# Side-chain variants of a minibinder against a bacterial GYD domain

The binder covered a mixed surface on its target, a bacterial protein of the GYD domain superfamily. Strands presented exposed leucines beside a lysine and a histidine, a helical face carried arginines and glutamates, and a loop added another arginine.

Target sequence: MPHYLMLTKLTERGRKTVRDHPERVEEVNREVERMVQGVKVLQQWFLLGPYDFATIILAPDNWSASFIAMEMGSRGTVETITMPAMRMEDFTTFMRAEDKAAHIREHNPHLALDMPG

Starting sequence of the 66-residue minibinder: SEREKRLKEARKVYKELKDKGYLTPVEIENFESDLKFMEQIDDEDLKQYFRYFMRYAAKAEAEAQQ

Backbone model:
């Protein structure tokens, strides 16, 4: 299942909410999971930089990920950047593969077609 | 297998909380969705999400006993 990295920056309103009601972060994660079937928050980290949260999301496709990004951004509490991501283990397994084209076919049903034999 | 052990434990914990009447209707819906999701993902993602599942269960139990 595709992984996405979402970087979240709290607005001023969002910071006040999290400061006063830190449980709201987990509640929002459950709301995100209800927005689209098959979407789940897999991991979340608080950051000490220009963004405030890093969130790993499992979503079936870009349509689902885009809907979540737009819905989150419309709330006025956060601004987000969302990007496709891979577990490092999956990436390094691919880089070690001797036949990378075969590996891509095995992990992409559209490319793993039976050939007339 | 570790996968089967995690799934069995998650189902057991959910059933215990539900049978005790500790879950709201929304929480029941969330946990049933979580269990279906956990059956669909690979072992590495399952290991990560299983930790969240157990925390959600512990929180629901604590809130029900307040």
């Amino acid at each position: 299942m595709p992984h996405y990295l979402m970087l979240t920056k709290l607005t001023e309103r969002g910071r006040k909410t999290v400061r006063d009601h830190p449980e709201r972060v987990e509640e929002v994660n459950r709301e995100v999971e209800r927005m689209v079937q098959g979407v789940k928050v897999l991991q979340q980290w608080f950051l000490l930089g220009p963004y405030d949260f890093a969130t790993i999301i499992l979503a079936p496709d870009n349509w689902s990920a885009s809907f979540i990004a737009m819905e989150m951004g419309s709330r006025g509490t956060v601004e987000t950047i969302t990007m496709p991501a891979m577990r490092m283990e999956d990436f390094t397994t691919f880089m070690r593969a001797e036949d990378k084209a075969a590996h891509i076919r095995e992990h992409n049903p559209h490319l793993a077609l039976d050939m007339p034999g | 297998s570790e996968r089967e052990k995690r799934l069995k434990e998650a189902r057991k914990v959910y059933k215990e909380l539900k049978d005790k009447g500790y879950l709201t209707p929304v929480e029941i819906e969330n946990f049933e969705s979580d269990l279906k999701f956990m059956e669909q993902i690979d072992d590495e993602d399952l290991k990560q999400y299983f930790r969240y599942f157990m925390r959600y269960a512990a929180k629901a139990e604590a809130e029900a006993q307040q």

All structures and outcomes described here were predicted by computation, and binding was never measured. The binder met the target through helices 2 and 3 and the loop between them. Every mutation was made in the binder, and each variant was compared with the template, meaning the best design up to that point.

## The target's strands and neighboring loops

The mutation p.Gln48Glu, in helix 3, was computed to be unfavorable. Binder Gln48 had rested against target Leu42, and the variant could not be placed on the target with confidence. Glutamate has nearly the same shape as glutamine, so the likely cost was a charge beside a hydrophobic side chain.

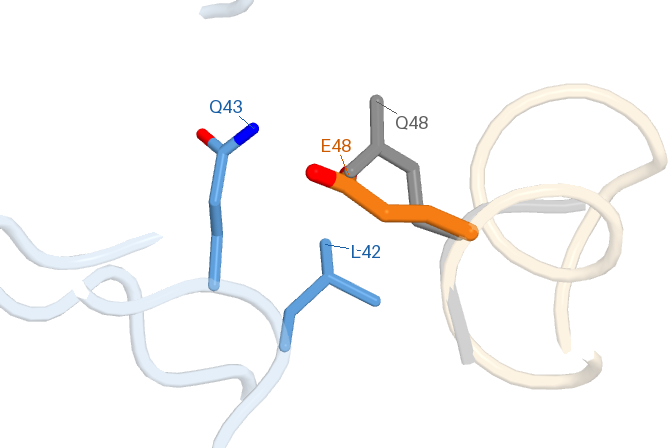
The p.Gln48Glu variant laid onto the template's pose, with the old side chain in gray, the new one in orange, and target Leu42 and Gln43 in blue. The close-ups each come from a single predicted structure, whose polar contacts are dashed; the text counts only contacts that most of the models share.

In helix 2, p.Phe37Asn was expected to reduce affinity greatly. The phenylalanine ring had lain against target Met1, Lys40 and Leu58, and no reliable complex was predicted without it. A small, polar asparagine probably could not cover the nonpolar surface these side chains offered.

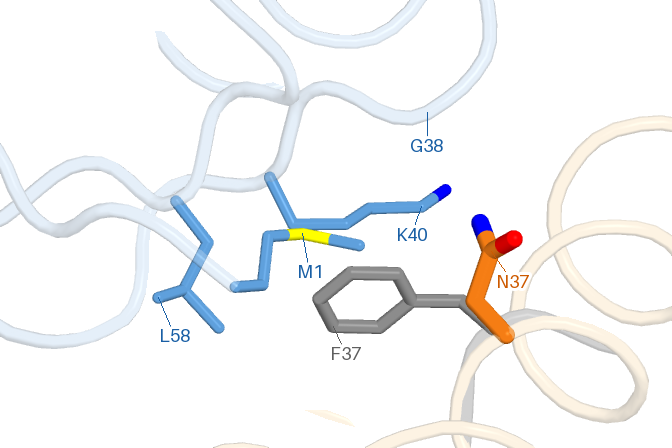
The p.Phe37Asn variant overlaid on the template's pose, with target Met1, Gly38, Lys40 and Leu58.

The loop mutation p.Asp42Ala was computed to be unfavorable. Binder Asp42 had formed a salt bridge with target Arg87. Alanine has no charge to pair with arginine, which may explain why the variant's position on the target became uncertain.

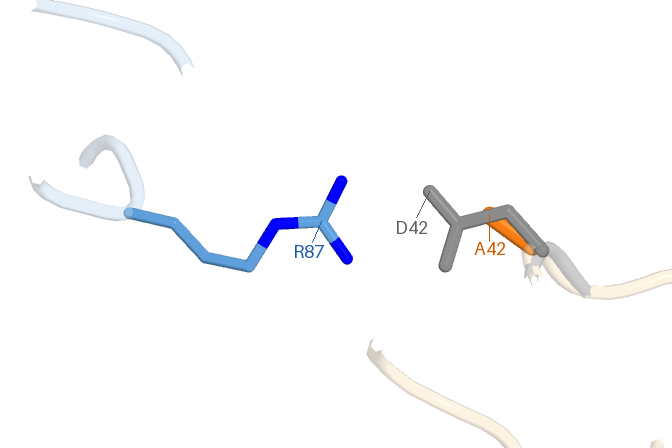
The p.Asp42Ala variant laid onto the template's pose beside target Arg87.

For p.Gln48Tyr, the computed effect was neutral. Tyrosine kept the contact with target Leu42 and added one with Gln43, while binder Asn30 lost its contact with target Arg30. The position thus appeared to accept a larger, uncharged side chain without a net gain, and the starting design remained the template.

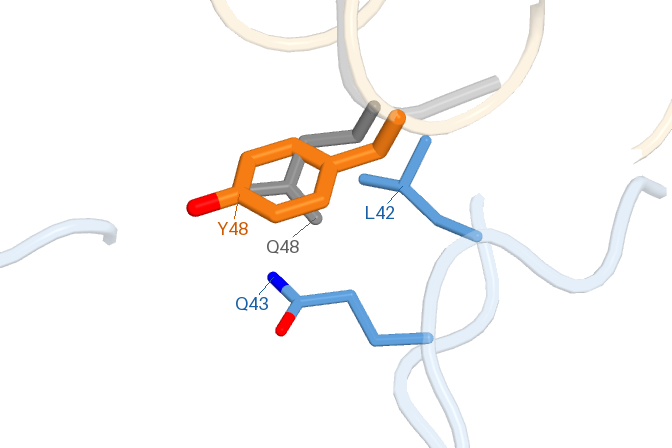
The site of p.Gln48Tyr, with target Leu42 and Gln43.

## Along binder helices 2 and 3

Affinity was expected to stay about the same with p.Phe31Leu, in helix 2. Neither side chain made a lasting contact with the target, although binder Tyr49 lost its hydrogen bonds to target Arg30 and Glu33 in the variant. Leucine was presumably hydrophobic enough to take over phenylalanine's role within the binder.

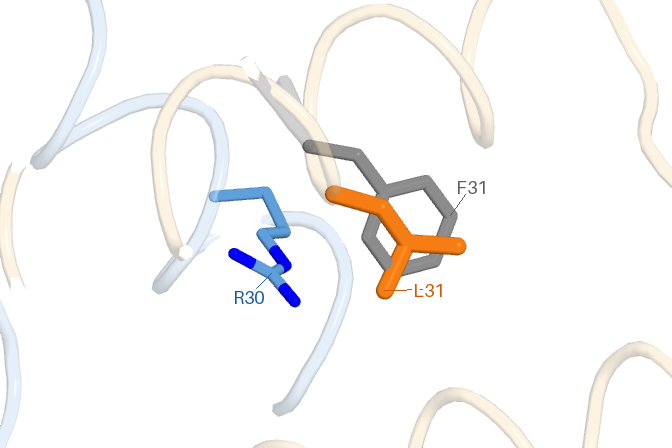
The site of p.Phe31Leu, shown with target Arg30.

The helix 3 mutation p.Tyr52Phe was expected to reduce affinity. Binder Tyr52 had lain against target Leu42 and Gln43 and formed a hydrogen bond to the backbone of target Gln44. The variant gave no dependable binding arrangement. Phenylalanine lacks only the hydroxyl, which suggested that an aromatic ring here relied on that polar anchor to sit well.

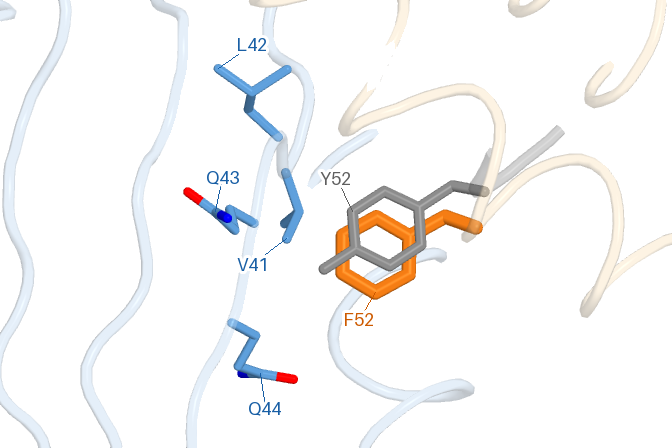
The site of p.Tyr52Phe, with target Val41, Leu42, Gln43 and Gln44.

A strongly unfavorable effect was computed for p.Asp34Tyr, in helix 2. The aspartate had made salt bridges to target Arg30 and Lys40, despite the like charge of target Glu33 nearby. With tyrosine, the model did not settle on a complex, plausibly because a bulky, neutral ring had replaced a compact acid between positive charges.

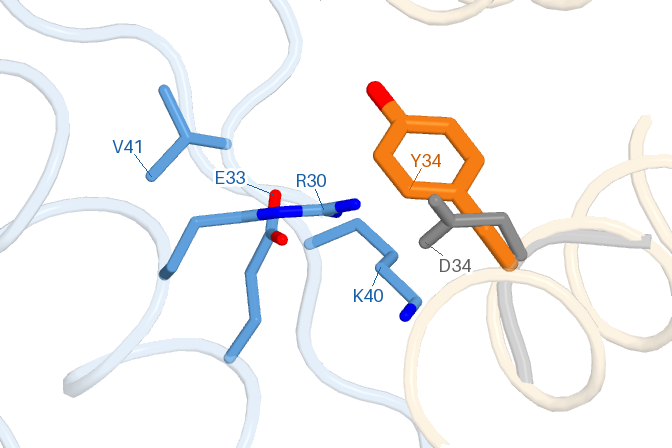
The p.Asp34Tyr variant overlaid on the template's pose, with target Arg30, Glu33, Lys40 and Val41.

The variant p.Phe31Thr was expected to reduce affinity sharply. Its placement was uncertain, and since binder Phe31 had no steady partner on the target, interface contacts did not explain the result. Given that leucine was tolerated, the binder's own fold may have needed a sizeable hydrophobic residue here. Threonine is smaller, more polar and less suited to a helix.

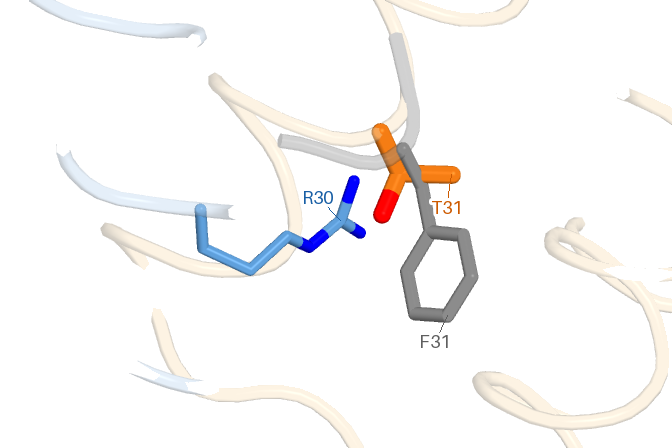
The p.Phe31Thr variant laid onto the template's pose, with target Arg30.

In helix 3, p.Asp45Thr was computed to be highly unfavorable. Binder Asp45 had combined a hydrogen bond to target His3, a salt bridge to target Arg87, and contacts with target Leu42 and Leu58. No trustworthy complex emerged with threonine, whose neutral, branched side chain probably could not serve all these partners. The template was still the starting design.

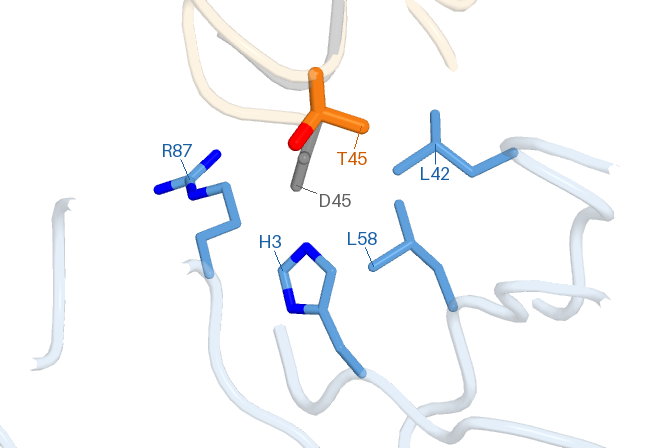
The p.Asp45Thr variant overlaid on the template's pose, with target His3, Leu42, Leu58 and Arg87.

## Binder helix 3 and the preceding loop

The mutation p.Tyr52Met was expected to enhance affinity greatly, and this variant became the template. Methionine only grazed target Val41 and Leu42, giving up tyrosine's closer packing and its hydrogen bond to the target Gln44 backbone. Binder Tyr49 also lost its hydrogen bond to target Glu33, so the contacts did not account for the gain.

The bond to target Gln44 was evidently dispensable. One reading that also fits the phenylalanine result is that a rigid ring sat awkwardly here, with tyrosine's hydroxyl partly compensating, whereas flexible methionine could adapt.

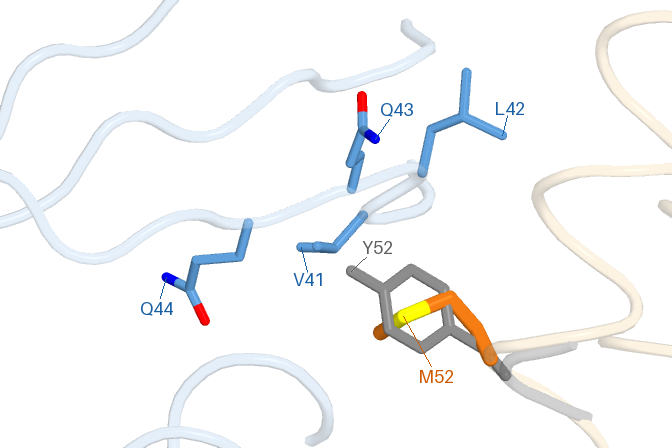
The site of p.Tyr52Met, with target Val41, Leu42, Gln43 and Gln44.

On the template carrying Met52, p.Asp42Ser was computed to be strongly unfavorable. It removed the loop carboxylate that had paired with target Arg87, and the binder could no longer be positioned reliably. Both alanine and polar serine had now fared worse than aspartate, pointing to a need for the charge. Because their templates differed, the two could not be ranked directly.

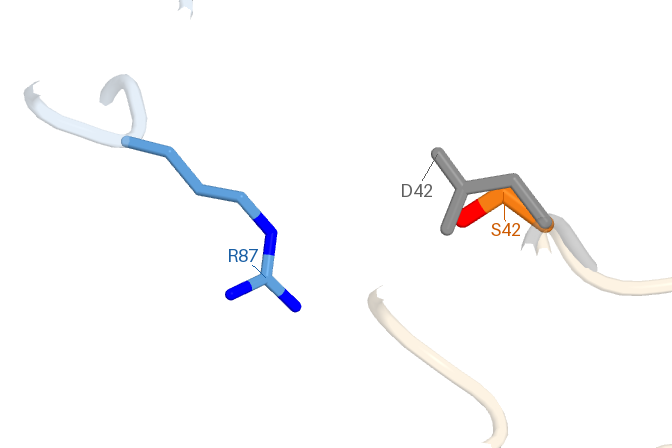
The site of p.Asp42Ser, shown with target Arg87.

Further along helix 3, p.Tyr56Phe was expected to reduce affinity by a large margin. Binder Tyr56 had leaned on target Arg30, and the variant yielded only an uncertain complex. The hydroxyl seemed to matter on this polar surface, but it had shown no hydrogen bond to the target, so the contacts left the reason open.

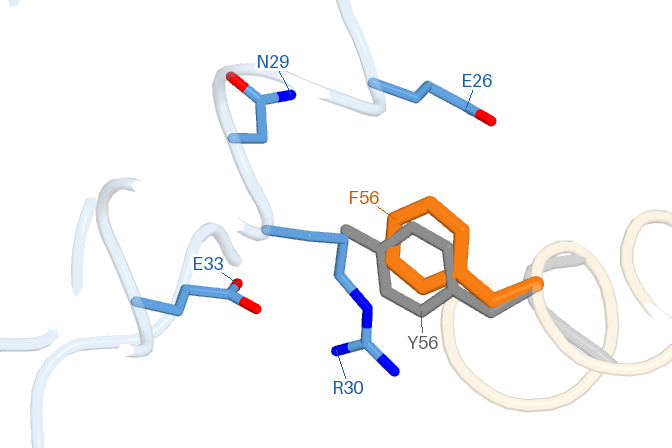
The p.Tyr56Phe variant laid onto the template's pose, with target Glu26, Asn29, Arg30 and Glu33.

## The target's charged helical face

The helix 2 mutation p.Asn30Asp was computed to be favorable. In the template, binder Asn30 had touched target Arg30 and formed a hydrogen bond with target Arg34. Aspartate kept the packing and made salt bridges to both arginines, while binder Tyr49 regained its hydrogen bond to target Glu33. The benefit probably came from adding a complementary charge with almost no change in shape. The mutation was carried forward alongside p.Tyr52Met.

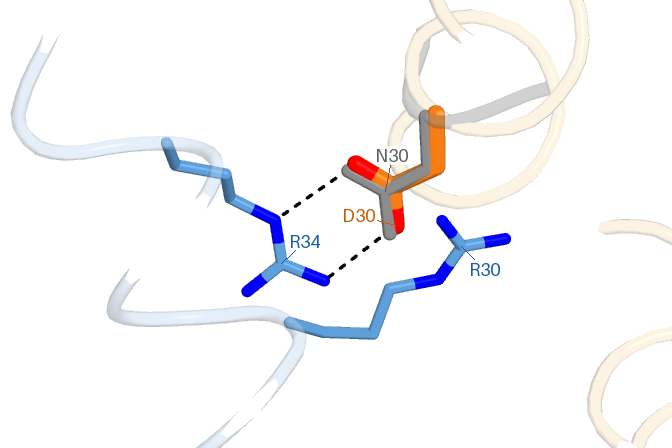
The site of p.Asn30Asp, with target Arg30 and Arg34.

Toward the end of helix 3, p.Lys59His was computed to be about neutral. The template's lysine had formed a hydrogen bond to the backbone of target Glu23. Histidine rested against that residue instead, and binder Tyr56 gained a contact with target Asn29. These changes appeared to balance out, and lysine was retained.

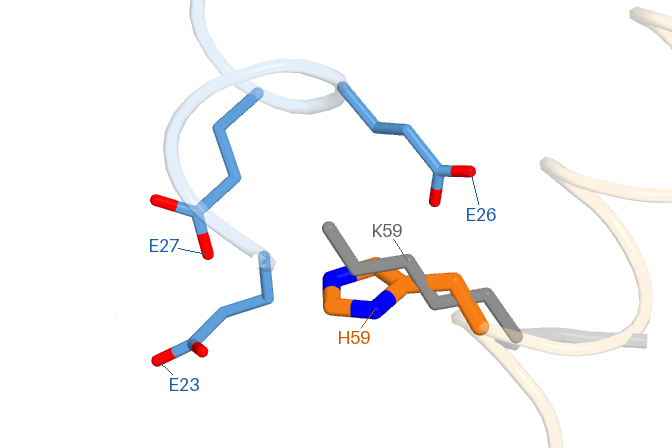
The site of p.Lys59His, with target Glu23, Glu26 and Glu27.

Introducing p.Val26Trp into helix 2 was expected to reduce affinity. Valine had only brushed target Arg34, and tryptophan, despite its size, found no stable contact with the target. A salt bridge appeared between binder Lys59 and target Glu27, so the contacts offered no clear cause for the decline. The large ring may have been poorly accommodated at the interface edge.

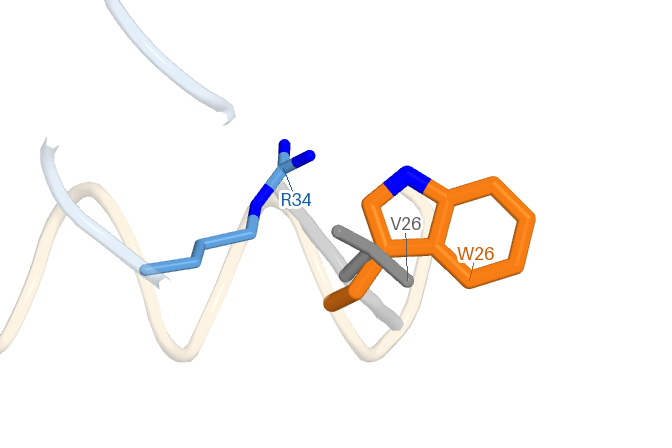
The site of p.Val26Trp, shown with target Arg34.

The effect of p.Asp34Glu was computed to be highly unfavorable. Glutamate kept the salt bridge to target Arg30 and stayed near the like charge of target Glu33, but lost the bridge to target Lys40. Binder Asp30 also ceased to pack against target Arg30. Together with the tyrosine variant, this suggested that the site needed aspartate's short reach as well as its charge.

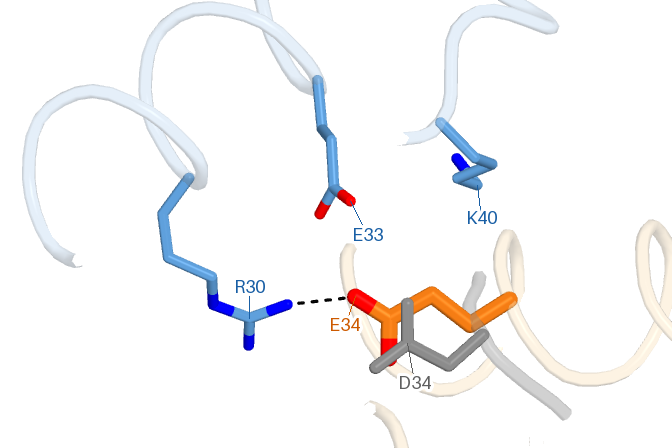
The site of p.Asp34Glu, with target Arg30, Glu33 and Lys40.

## The interface as a whole

The best design carried p.Asn30Asp and p.Tyr52Met. It was computed to be far more favorable than the starting design, and its interface was predicted with confidence.

Final sequence: SEREKRLKEARKVYKELKDKGYLTPVEIEDFESDLKFMEQIDDEDLKQYFRMFMRYAAKAEAEAQQ

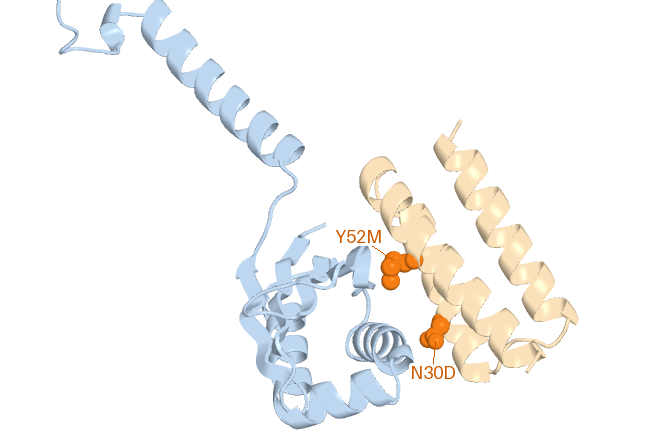
The final complex, with the target in pale blue, the binder in pale orange, and the side chains introduced by p.Asn30Asp and p.Tyr52Met as orange spheres.

The predictions favored short acidic side chains opposite the target's positive charges. Binder Asp30 paired with target Arg30 and Arg34, binder Asp34 with target Arg30 and Lys40, and binder Asp42 and Asp45 with target Arg87. Binder Ser33 and Tyr49 added hydrogen bonds, although neither was varied.

Over the target's strands, the predictions favored a large hydrophobic residue at binder position 37, an uncharged one at 48, and flexible methionine over either ring tried at 52. They also preferred tyrosine at binder position 56 and phenylalanine or leucine at 31, while position 59 accepted lysine or histidine.

The binder changes they disfavored were removing the charge at 34, 42 or 45, lengthening the acid at 34, and placing an acid at 48 beside target Leu42. Small polar residues at binder positions 31 and 37, phenylalanine at 52 or 56, and tryptophan at 26 were likewise predicted to weaken binding.